Nanobody swaps at a helical site on CoaBC

A tyrosine on a helix, flanked by small alanines and acidic side chains, marks this site on CoaBC, the bifunctional phosphopantothenoylcysteine decarboxylase/phosphopantothenate--cysteine ligase from Bacteroidota.

The target sequence, possibly a single domain: MNQESFKGKTVLLTAGPTQEPIDPVRFIGNHSTGKMGYALAECFAQRGATVQLVAGPTNLHAHHANITVTNVTTADEMYAAVLEHADAADILIFAAAVADYKPKVTAEKKIKKSGNELTIELVKNVDIAAALGQRKKPGQFSVGFALETHNENTNAREKLHKKNLDMIVLNSLNDAGAGFRHDTNKITVIEQEATTAFELKPKSEVAQDIVNLIWDRLHG

The starting binder, a 120-residue nanobody: QVQLQESGGGLVQPGGSLRLSCAASGFTFRDALMSWVRQAPGEGREWVSSITAYGNRPFYAKSVKGRFTIARDNVKNTLYLLMDSLKSDDTAVYYCAKLGNSPFDGLDSWGQGTQVTVSS

Folding the sequences together gives this model.
């Protein structure tokens, strides 16, 4: 094996979506599969890291002894689980698709239909990456994920500063819905002094690219 | 107006126990993630424990897991921290905290705190 080792490093990683309950039987969520976050977890683990994976609801399973999975459902749970592991982490990777909004009030019983309409008031969820940025310790390396938008390099650098991140991984929207292959992704990594573009490739190879870049920054 | 009032601190010997309480008002308590945070002299704030609104799921810092128990009473709008097997390292001001109303901020609504001193 010629790849550089993360032995002795602890990685805290979020993956998958969140589901925000409306009542005991219904929730608001998105369709994230969690594949990118799980690919990262496997890659770090194969390179010797200890991985704390805080995972929202997915049908994926971690297959490496170095990965400990904490299953969560809501953004609040994910935030609390991240707090539980954050102080021990050398590398923090916020790859989960956290729901932007949650119901303002969660019903204790299933909401009964009283007409043809149901209105649910929503409030924003915590921005976990931003909250952890405020308490980041010296020596910790942090990575955020975002979708590609117009002016993405300028916006991403502003987010680096605002959230106290070392890197932001931008996923290309142009390839997400029109990709040639199901399991491919095209990314651009934004840092304070660098922009690194990668070609469209399988998510496992994208994960290796991200992990290699992180290794280079920790040791270069 | 969010109001959080901690009580139950005091002086205790190593190995002893205390129960902290936090009376909450000014928001829908049962829908909020509630937390305990502590600050030792000359130190930054250290997250201790959280309990979720939905499902009442507790989470603990490694330093307190197995010794502390977080609980909530949604009828009385009260958060608790049951502290067993106390150590000198647990000496701190303990704050009841609410996850903030701003989506950007984490735990940012705090009480005045209650002093816990563990000394022989």
């Amino acid at each position: 094996m010629n790849q550089e080792s993360f032995k002795g490093k602890t990685v805290l990683l979020t993956a998958g979506p969140t589901q925000e309950p409306i009542d005991p039987v219904r929730f608001i969520g998105n369709h994230s599969t969690g594949k990118m976050g799980y690919a990262l977890a496997e890659c770090f683990a194969q390179r010797g890291a200890t991985v704390q994976l805080v995972a929202g609801p997915t049908n994926l399973h971690a297959h490496h002894a170095n990965i400990t999975v904490t299953n969560v459902t809501t953004a609040d749970e994910m935030y609390a689980a991240v707090l539980e592991h954050a102080d021990a982490a050398d590398i923090l990777i916020f790859a989960a698709a956290v729901a932007d909004y949650k119901p303002k009030v969660t019903a204790e019983k299933k909401i009964k239909k009283s007409g043809n309409e149901l209105t649910i008031e929503l409030v924003k969820n915590v921005d976990i990456a931003a909250a952890l940025g405020q308490r980041k310790k010296p020596g910790q390396f942090s990575v955020g994920f975002a979708l590609e938008t117009h002016n993405e390099n300028t916006n991403a650098r502003e987010k680096l500063h605002k959230k106290n991140l070392d890197m932001i991984v931008l996923n290309s929207l142009n390839d997400a819905g029109a990709g040639f292959r199901h399991d491919t992704n095209k990314i651009t990594v934004i840092e304070q002094e660098a922009t690194t573009a990668f070609e469209l490739k399988p998510k496992s190879e994208v994960a290796q690219d991200i992990v290699n870049l992180i290794w280079d920054r920790l040791h270069g | 107006q969010v109001q959080l009032q901690e009580s139950g601190g005091g002086l205790v010997q190593p190995g002893g126990s205390l129960r902290l309480s936090c009376a909450a008002s000014g928001f829908t308590f049962r829908d909020a993630l509630m937390s305990w945070v502590r600050q030792a002299p000359g130190e930054g704030r250290e997250w201790v424990s959280s309990i979720t609104a939905y499902g009442n799921r507790p989470f603990y810092a490694k330093s307190v897991k197995g010794r502390f128990t977080i609980a909530r009473d949604n009828v009385k709008n009260t958060l608790y921290l049951l502290m067993d097997s106390l150590k000198s390292d647990d000496t701190a001001v303990y704050y009841c905290a609410k996850l903030g109303n701003s989506p950007f901020d984490g735990l940012d609504s705090w009480g005045q705190g209650t002093q816990v001193t563990v000394s022989s």

Nothing here is measured in a laboratory: structures and binding effects alike are computed. Residues are numbered sequentially along each chain, without an antibody scheme, which makes the target's tyrosine Y79. Each candidate carries swaps in the binder and is compared with the parent sequence, the best design so far.

Candidate 1. With F59D and L99Y together, predicted binding is far weaker. In the parent, F59 in CDR2 rests on target E77, A80 and A81, while L99 in CDR3 meets target Y79 and V126. The candidate has no reliable pose. Adding polarity at two nonpolar contacts may be the trouble, but the swaps cannot be judged separately.

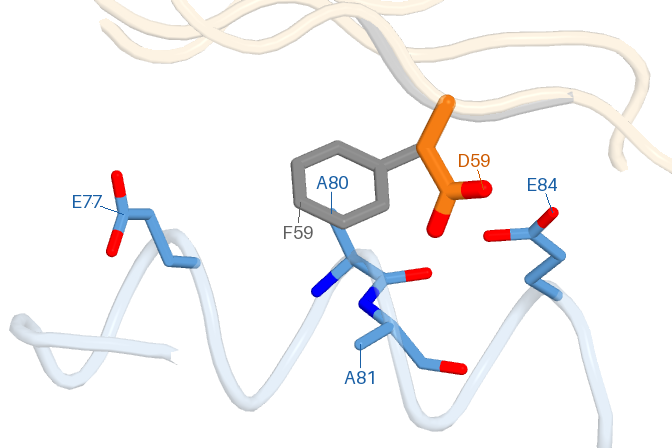
F59D overlaid on the parent's pose, with the old side chain gray, the new one orange, and target E77, A80, A81 and E84 blue. In every panel, a dashed line is a polar contact in that particular model; some don't hold up in repeat predictions, and the text doesn't count them.

Candidate 2. F104W is predicted to be very harmful. The CDR3 phenylalanine lies against target A130 and K162, and with tryptophan the binder cannot be placed confidently. The larger ring may not fit.

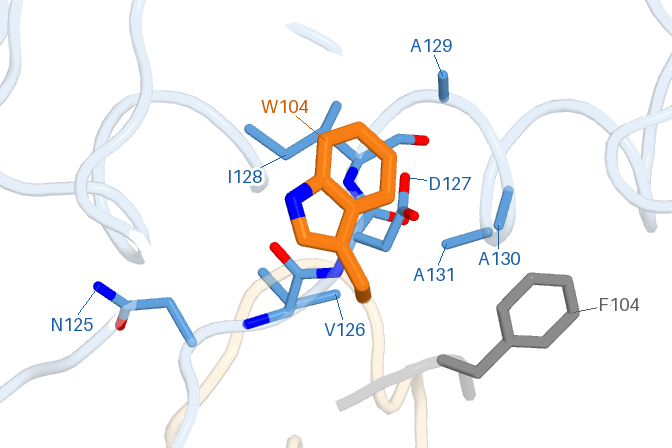
F104W overlaid on the parent's pose, beside target N125 through A131.

Candidate 3. L33Y makes predicted binding much weaker. L33 in CDR1 sits against target D76. No trustworthy pose emerges for the tyrosine, so crowding against the helix is only a plausible explanation.

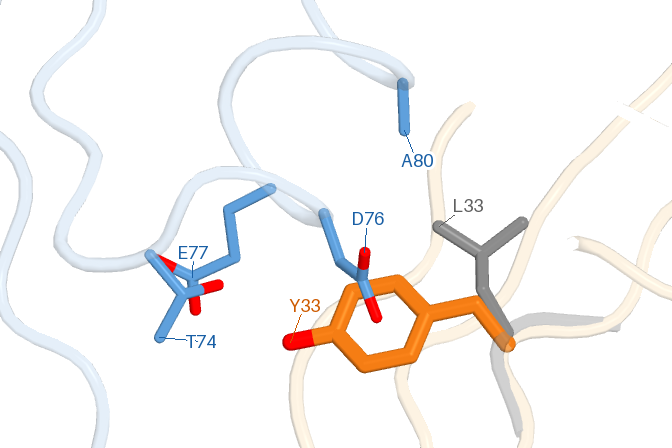
L33Y overlaid on the parent's pose, near target T74, D76, E77 and A80.

Candidate 4. S50N is predicted to be harmful. The CDR2 serine only grazes target A80 and L83, whereas asparagine presses against A80. Closer contact can carry a cost, perhaps here from burying a polar amide without good hydrogen-bond partners.

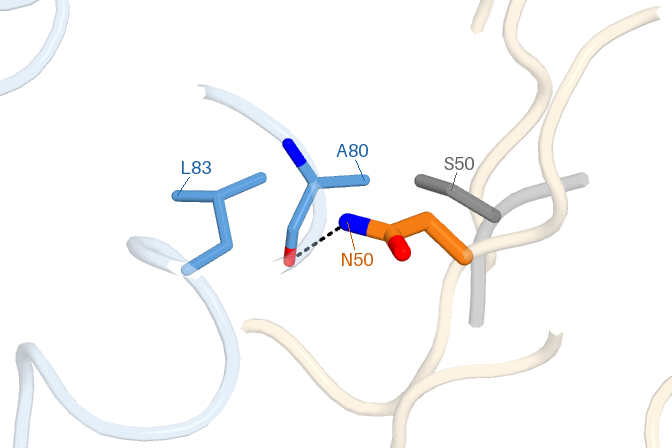
S50N beside target A80 and L83.

Candidate 5. Predicted binding is far weaker with F59L. The ring that covers target E77, A80 and A81 is gone, and the pose becomes uncertain. Leucine is also hydrophobic, which suggests that the broad, flat shape of phenylalanine matters over these small alanines.

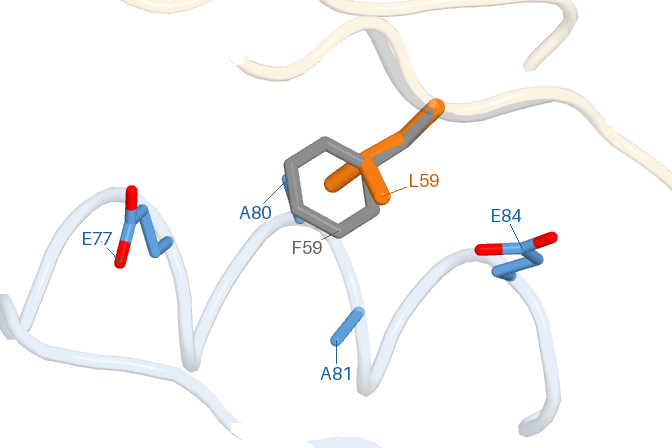
F59L overlaid on the parent's pose, facing target E77, A80, A81 and E84.

Candidate 6. R57T is predicted to be strongly harmful. R57 in CDR2 hydrogen-bonds to the backbone of target N71 and forms a salt bridge with target E77. Short, neutral threonine probably cannot replace that reach and charge, though there is no dependable pose to inspect.

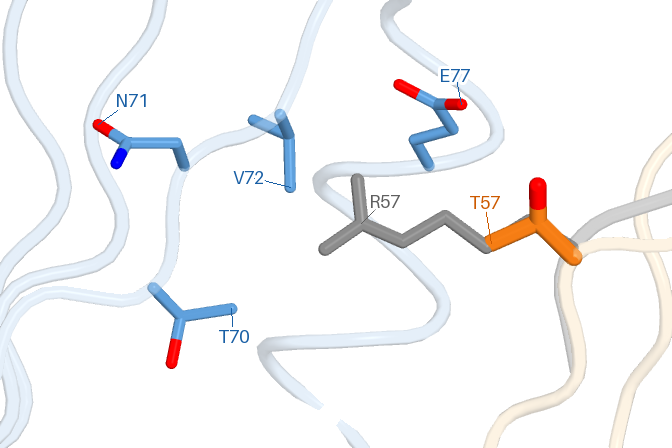
R57T overlaid on the parent's pose, near target T70, N71, V72 and E77.

Candidate 7. With D31S, predicted binding is stronger. The CDR1 aspartate merely brushes the target loop from K104 to T106, while serine hydrogen-bonds to the backbone of K104. A small hydroxyl may settle more easily there. Binder L33 also gains contact with target Y79, although binder R30 loses its salt bridge to target E108. This becomes the parent sequence.

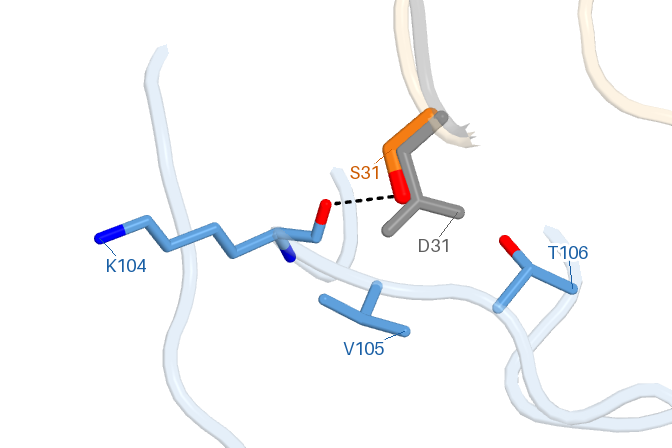
D31S beside target K104, V105 and T106.

Candidate 8. L99F leaves predicted binding far weaker. Leucine nestles against target Y79 and V126, but phenylalanine yields no convincing pose. The side chain stays nonpolar, so size or shape is the likely problem.

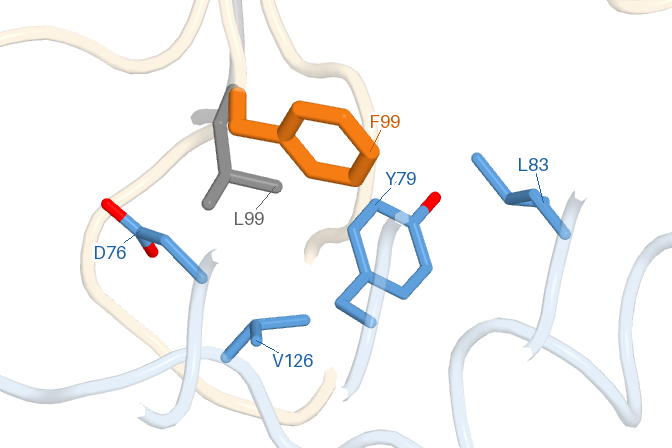
L99F overlaid on the parent's pose, among target D76, Y79, L83 and V126.

Candidate 9. L99V is predicted to be very harmful. Valine still touches target Y79 and V126, and CDR1 gains contacts with the target loop, but binder L33 loses its contact with Y79. A shorter side chain may fill the space poorly, although the contacts hardly explain so large a loss.

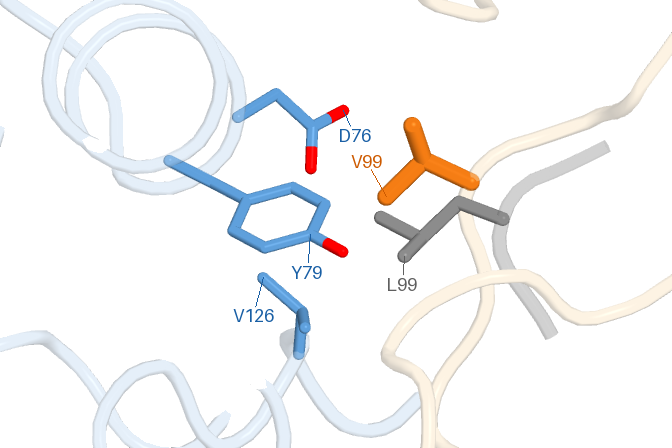
L99V among target D76, Y79 and V126.

Candidate 10. S50R gives much weaker predicted binding. Serine's light touch on target A80 and L83 gives way to an unresolved pose. Taken with the asparagine result, this suggests little room for a larger polar side chain.

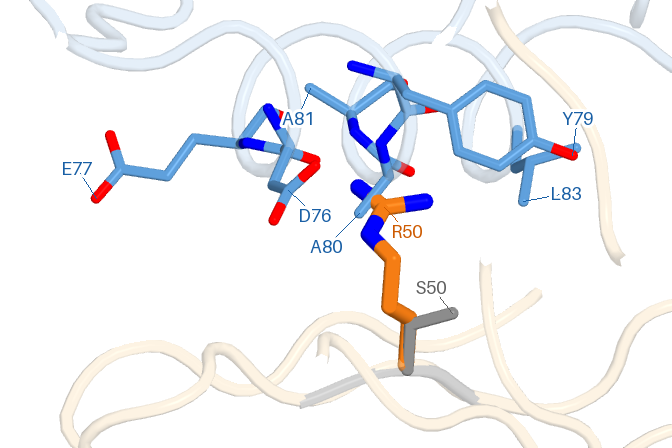
S50R overlaid on the parent's pose, along the target helix around Y79, A80 and L83.

Candidate 11. L107F is predicted to be helpful. Both CDR3 side chains lean on target Y79, and an aromatic ring may complement it better. In CDR1, T28 gains contact with target V105 and R30 with target T106 and E108, while L33 parts from Y79, so the benefit need not be local. F107 joins S31 in the parent sequence.

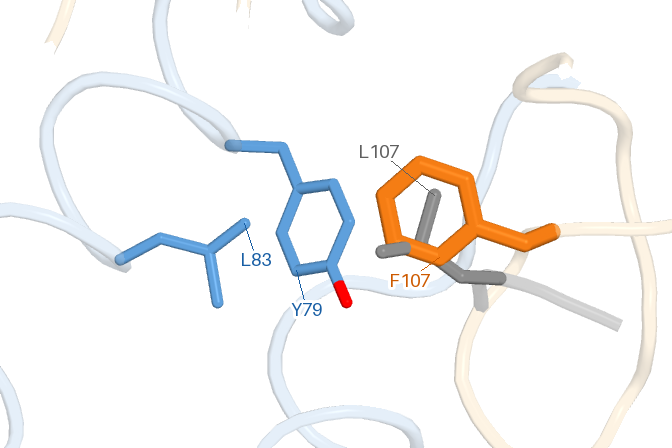
L107F beside target Y79 and L83.

Candidate 12. F104S and D105K together are predicted to be harmless, with no clear gain. F104 now rests on target Q134, and serine substitutes a backbone hydrogen bond to it. D105's backbone bond to target Y79 disappears, with lysine only skimming Q134. New contacts from binder P103 to target K124 and D127 may offset losses here and elsewhere. The parent sequence stays.

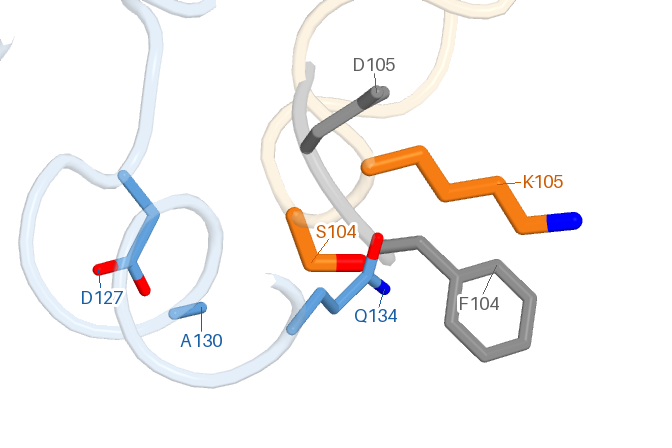
F104S and D105K near target D127, A130 and Q134, with the parent overlaid on the new pose.

Candidate 13. F107K leaves predicted binding about the same. Lysine gives up the ring's contact with target Y79 and finds no lasting partner. Binder T28 and R30 also lose contacts, but binder N101 engages target V126 and D127, and binder L33 regains Y79. This rearrangement may compensate. The parent keeps F107.

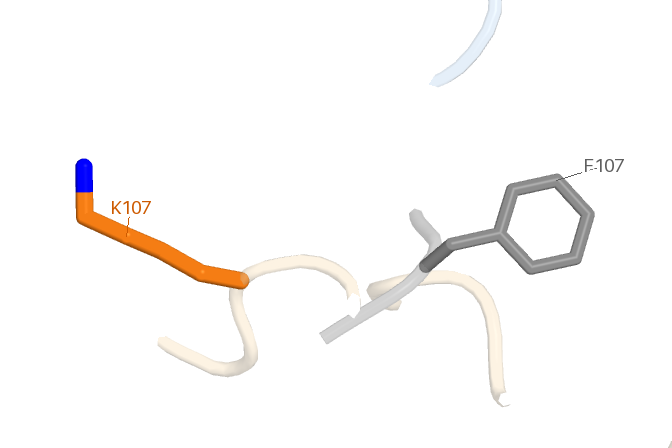
F107K with the parent overlaid on the new pose and no target residue close enough to draw.

Candidate 14. Predicted binding is stronger with T52S and G55R, both in CDR2. Position 52 keeps its contact with target E77, and neither glycine nor arginine at 55 holds the target steadily. Binder Y54 gains target T73 and T74, while binder R57 loses its salt bridge to E77. The loop may be settling differently, but neither swap can be credited alone. Both enter the parent sequence.

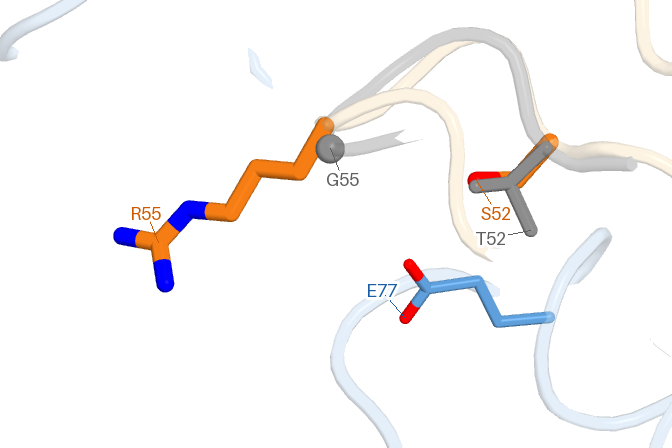
T52S and G55R with target E77.

Candidate 15. L99I is predicted to be harmful. Leucine in this parent reaches target D76, Y79 and V126, and isoleucine keeps only the last two. The side chains are equal in size, so branching nearer the backbone probably spoils the fit.

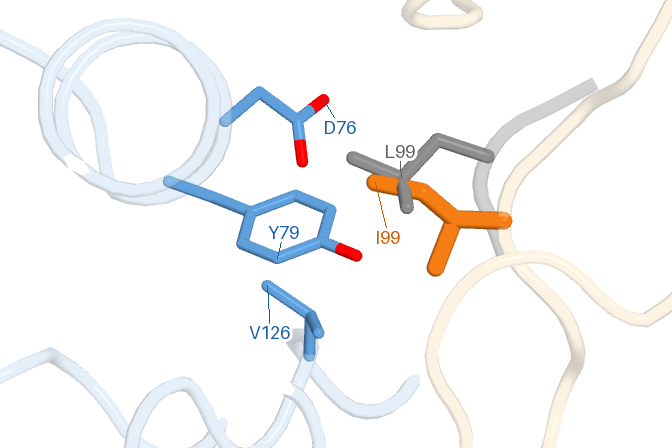
L99I among target D76, Y79 and V126.

Candidate 16. F59E makes predicted binding far weaker. Phenylalanine spans target E77, A80, A81 and E84, whereas glutamate produces no credible pose. It removes the ring and would probably put a negative charge between two acidic residues.

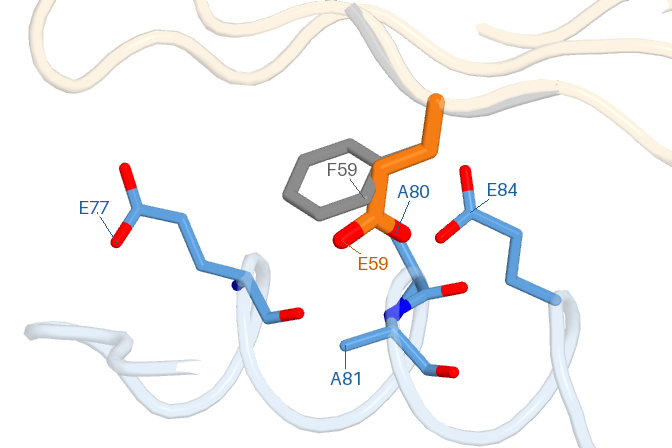
F59E overlaid on the parent's pose, facing target E77, A80, A81 and E84.

Candidate 17. The reversal S31D is predicted to be harmless, changing little. Aspartate keeps serine's hydrogen bond, now to the backbone of target T106, and adds further bonding and packing there. Binder R57 regains its salt bridge, while binder T28 loses target V105. Serine's earlier advantage seems to depend on the surrounding sequence. The parent retains S31.

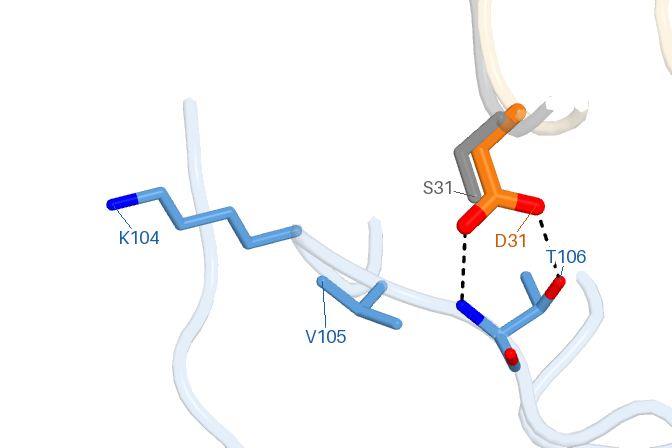
S31D beside target K104, V105 and T106.

Candidate 18. With the reversal F107L, predicted binding is weaker. Leucine scarcely reaches target Y79, where the ring sits snugly, and binder D105 loses its backbone bond to that tyrosine. New salt bridges from binder R55 and R57 to target E77 apparently do not make up the difference, and F107 stays.

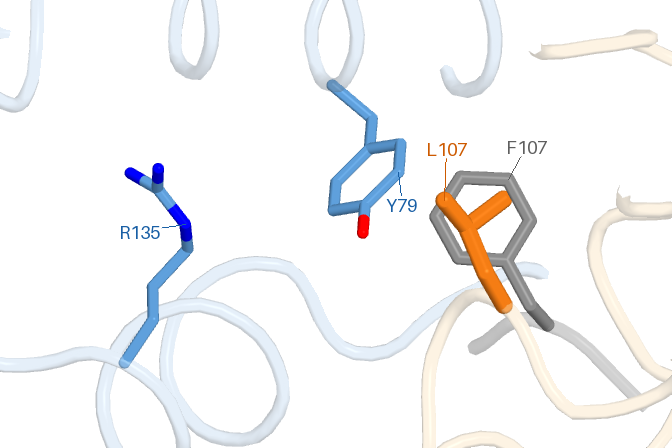
F107L with target Y79 and R135.

The best design overall is candidate 14, which carries D31S, T52S, G55R and L107F. Its predicted binding is far stronger than that of the starting nanobody, and its interface is modelled with confidence.

The final sequence: QVQLQESGGGLVQPGGSLRLSCAASGFTFRSALMSWVRQAPGEGREWVSSISAYRNRPFYAKSVKGRFTIARDNVKNTLYLLMDSLKSDDTAVYYCAKLGNSPFDGFDSWGQGTQVTVSS

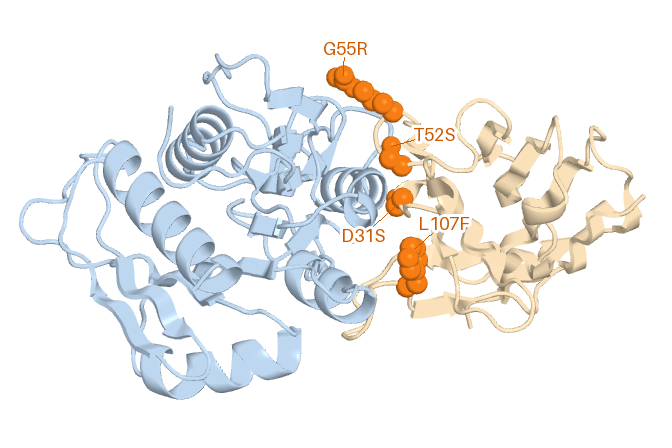
The final complex, with the target pale blue, the binder pale orange, and the side chains changed by D31S, T52S, G55R and L107F as orange spheres.

For this target, the predictions favor closely fitted nonpolar side chains along the helix around Y79. Binder position 59 calls for a flat phenylalanine over target A80 and A81, and position 99 for leucine against target D76, Y79 and V126. At binder position 107, phenylalanine outperforms leucine beside the tyrosine, although lysine does about as well with rearranged contacts.

Around this core, the predictions favor keeping the binder's L33, a small S50, and R57, whose long side chain reaches the backbone of target N71. Binder W47 and Y54 add aromatic packing, though neither is varied. The binder's S52 and R55 are favored as a pair, and in that setting either serine or aspartate at 31 can hydrogen-bond to the target loop.

The changes to avoid, by these predictions, are acids or leucine at binder position 59, even close relatives of leucine at 99, a short neutral threonine at 57, and added bulk at 33, 50 or 104. Across these candidates, fit appears to be a better guide to predicted binding than extra salt bridges.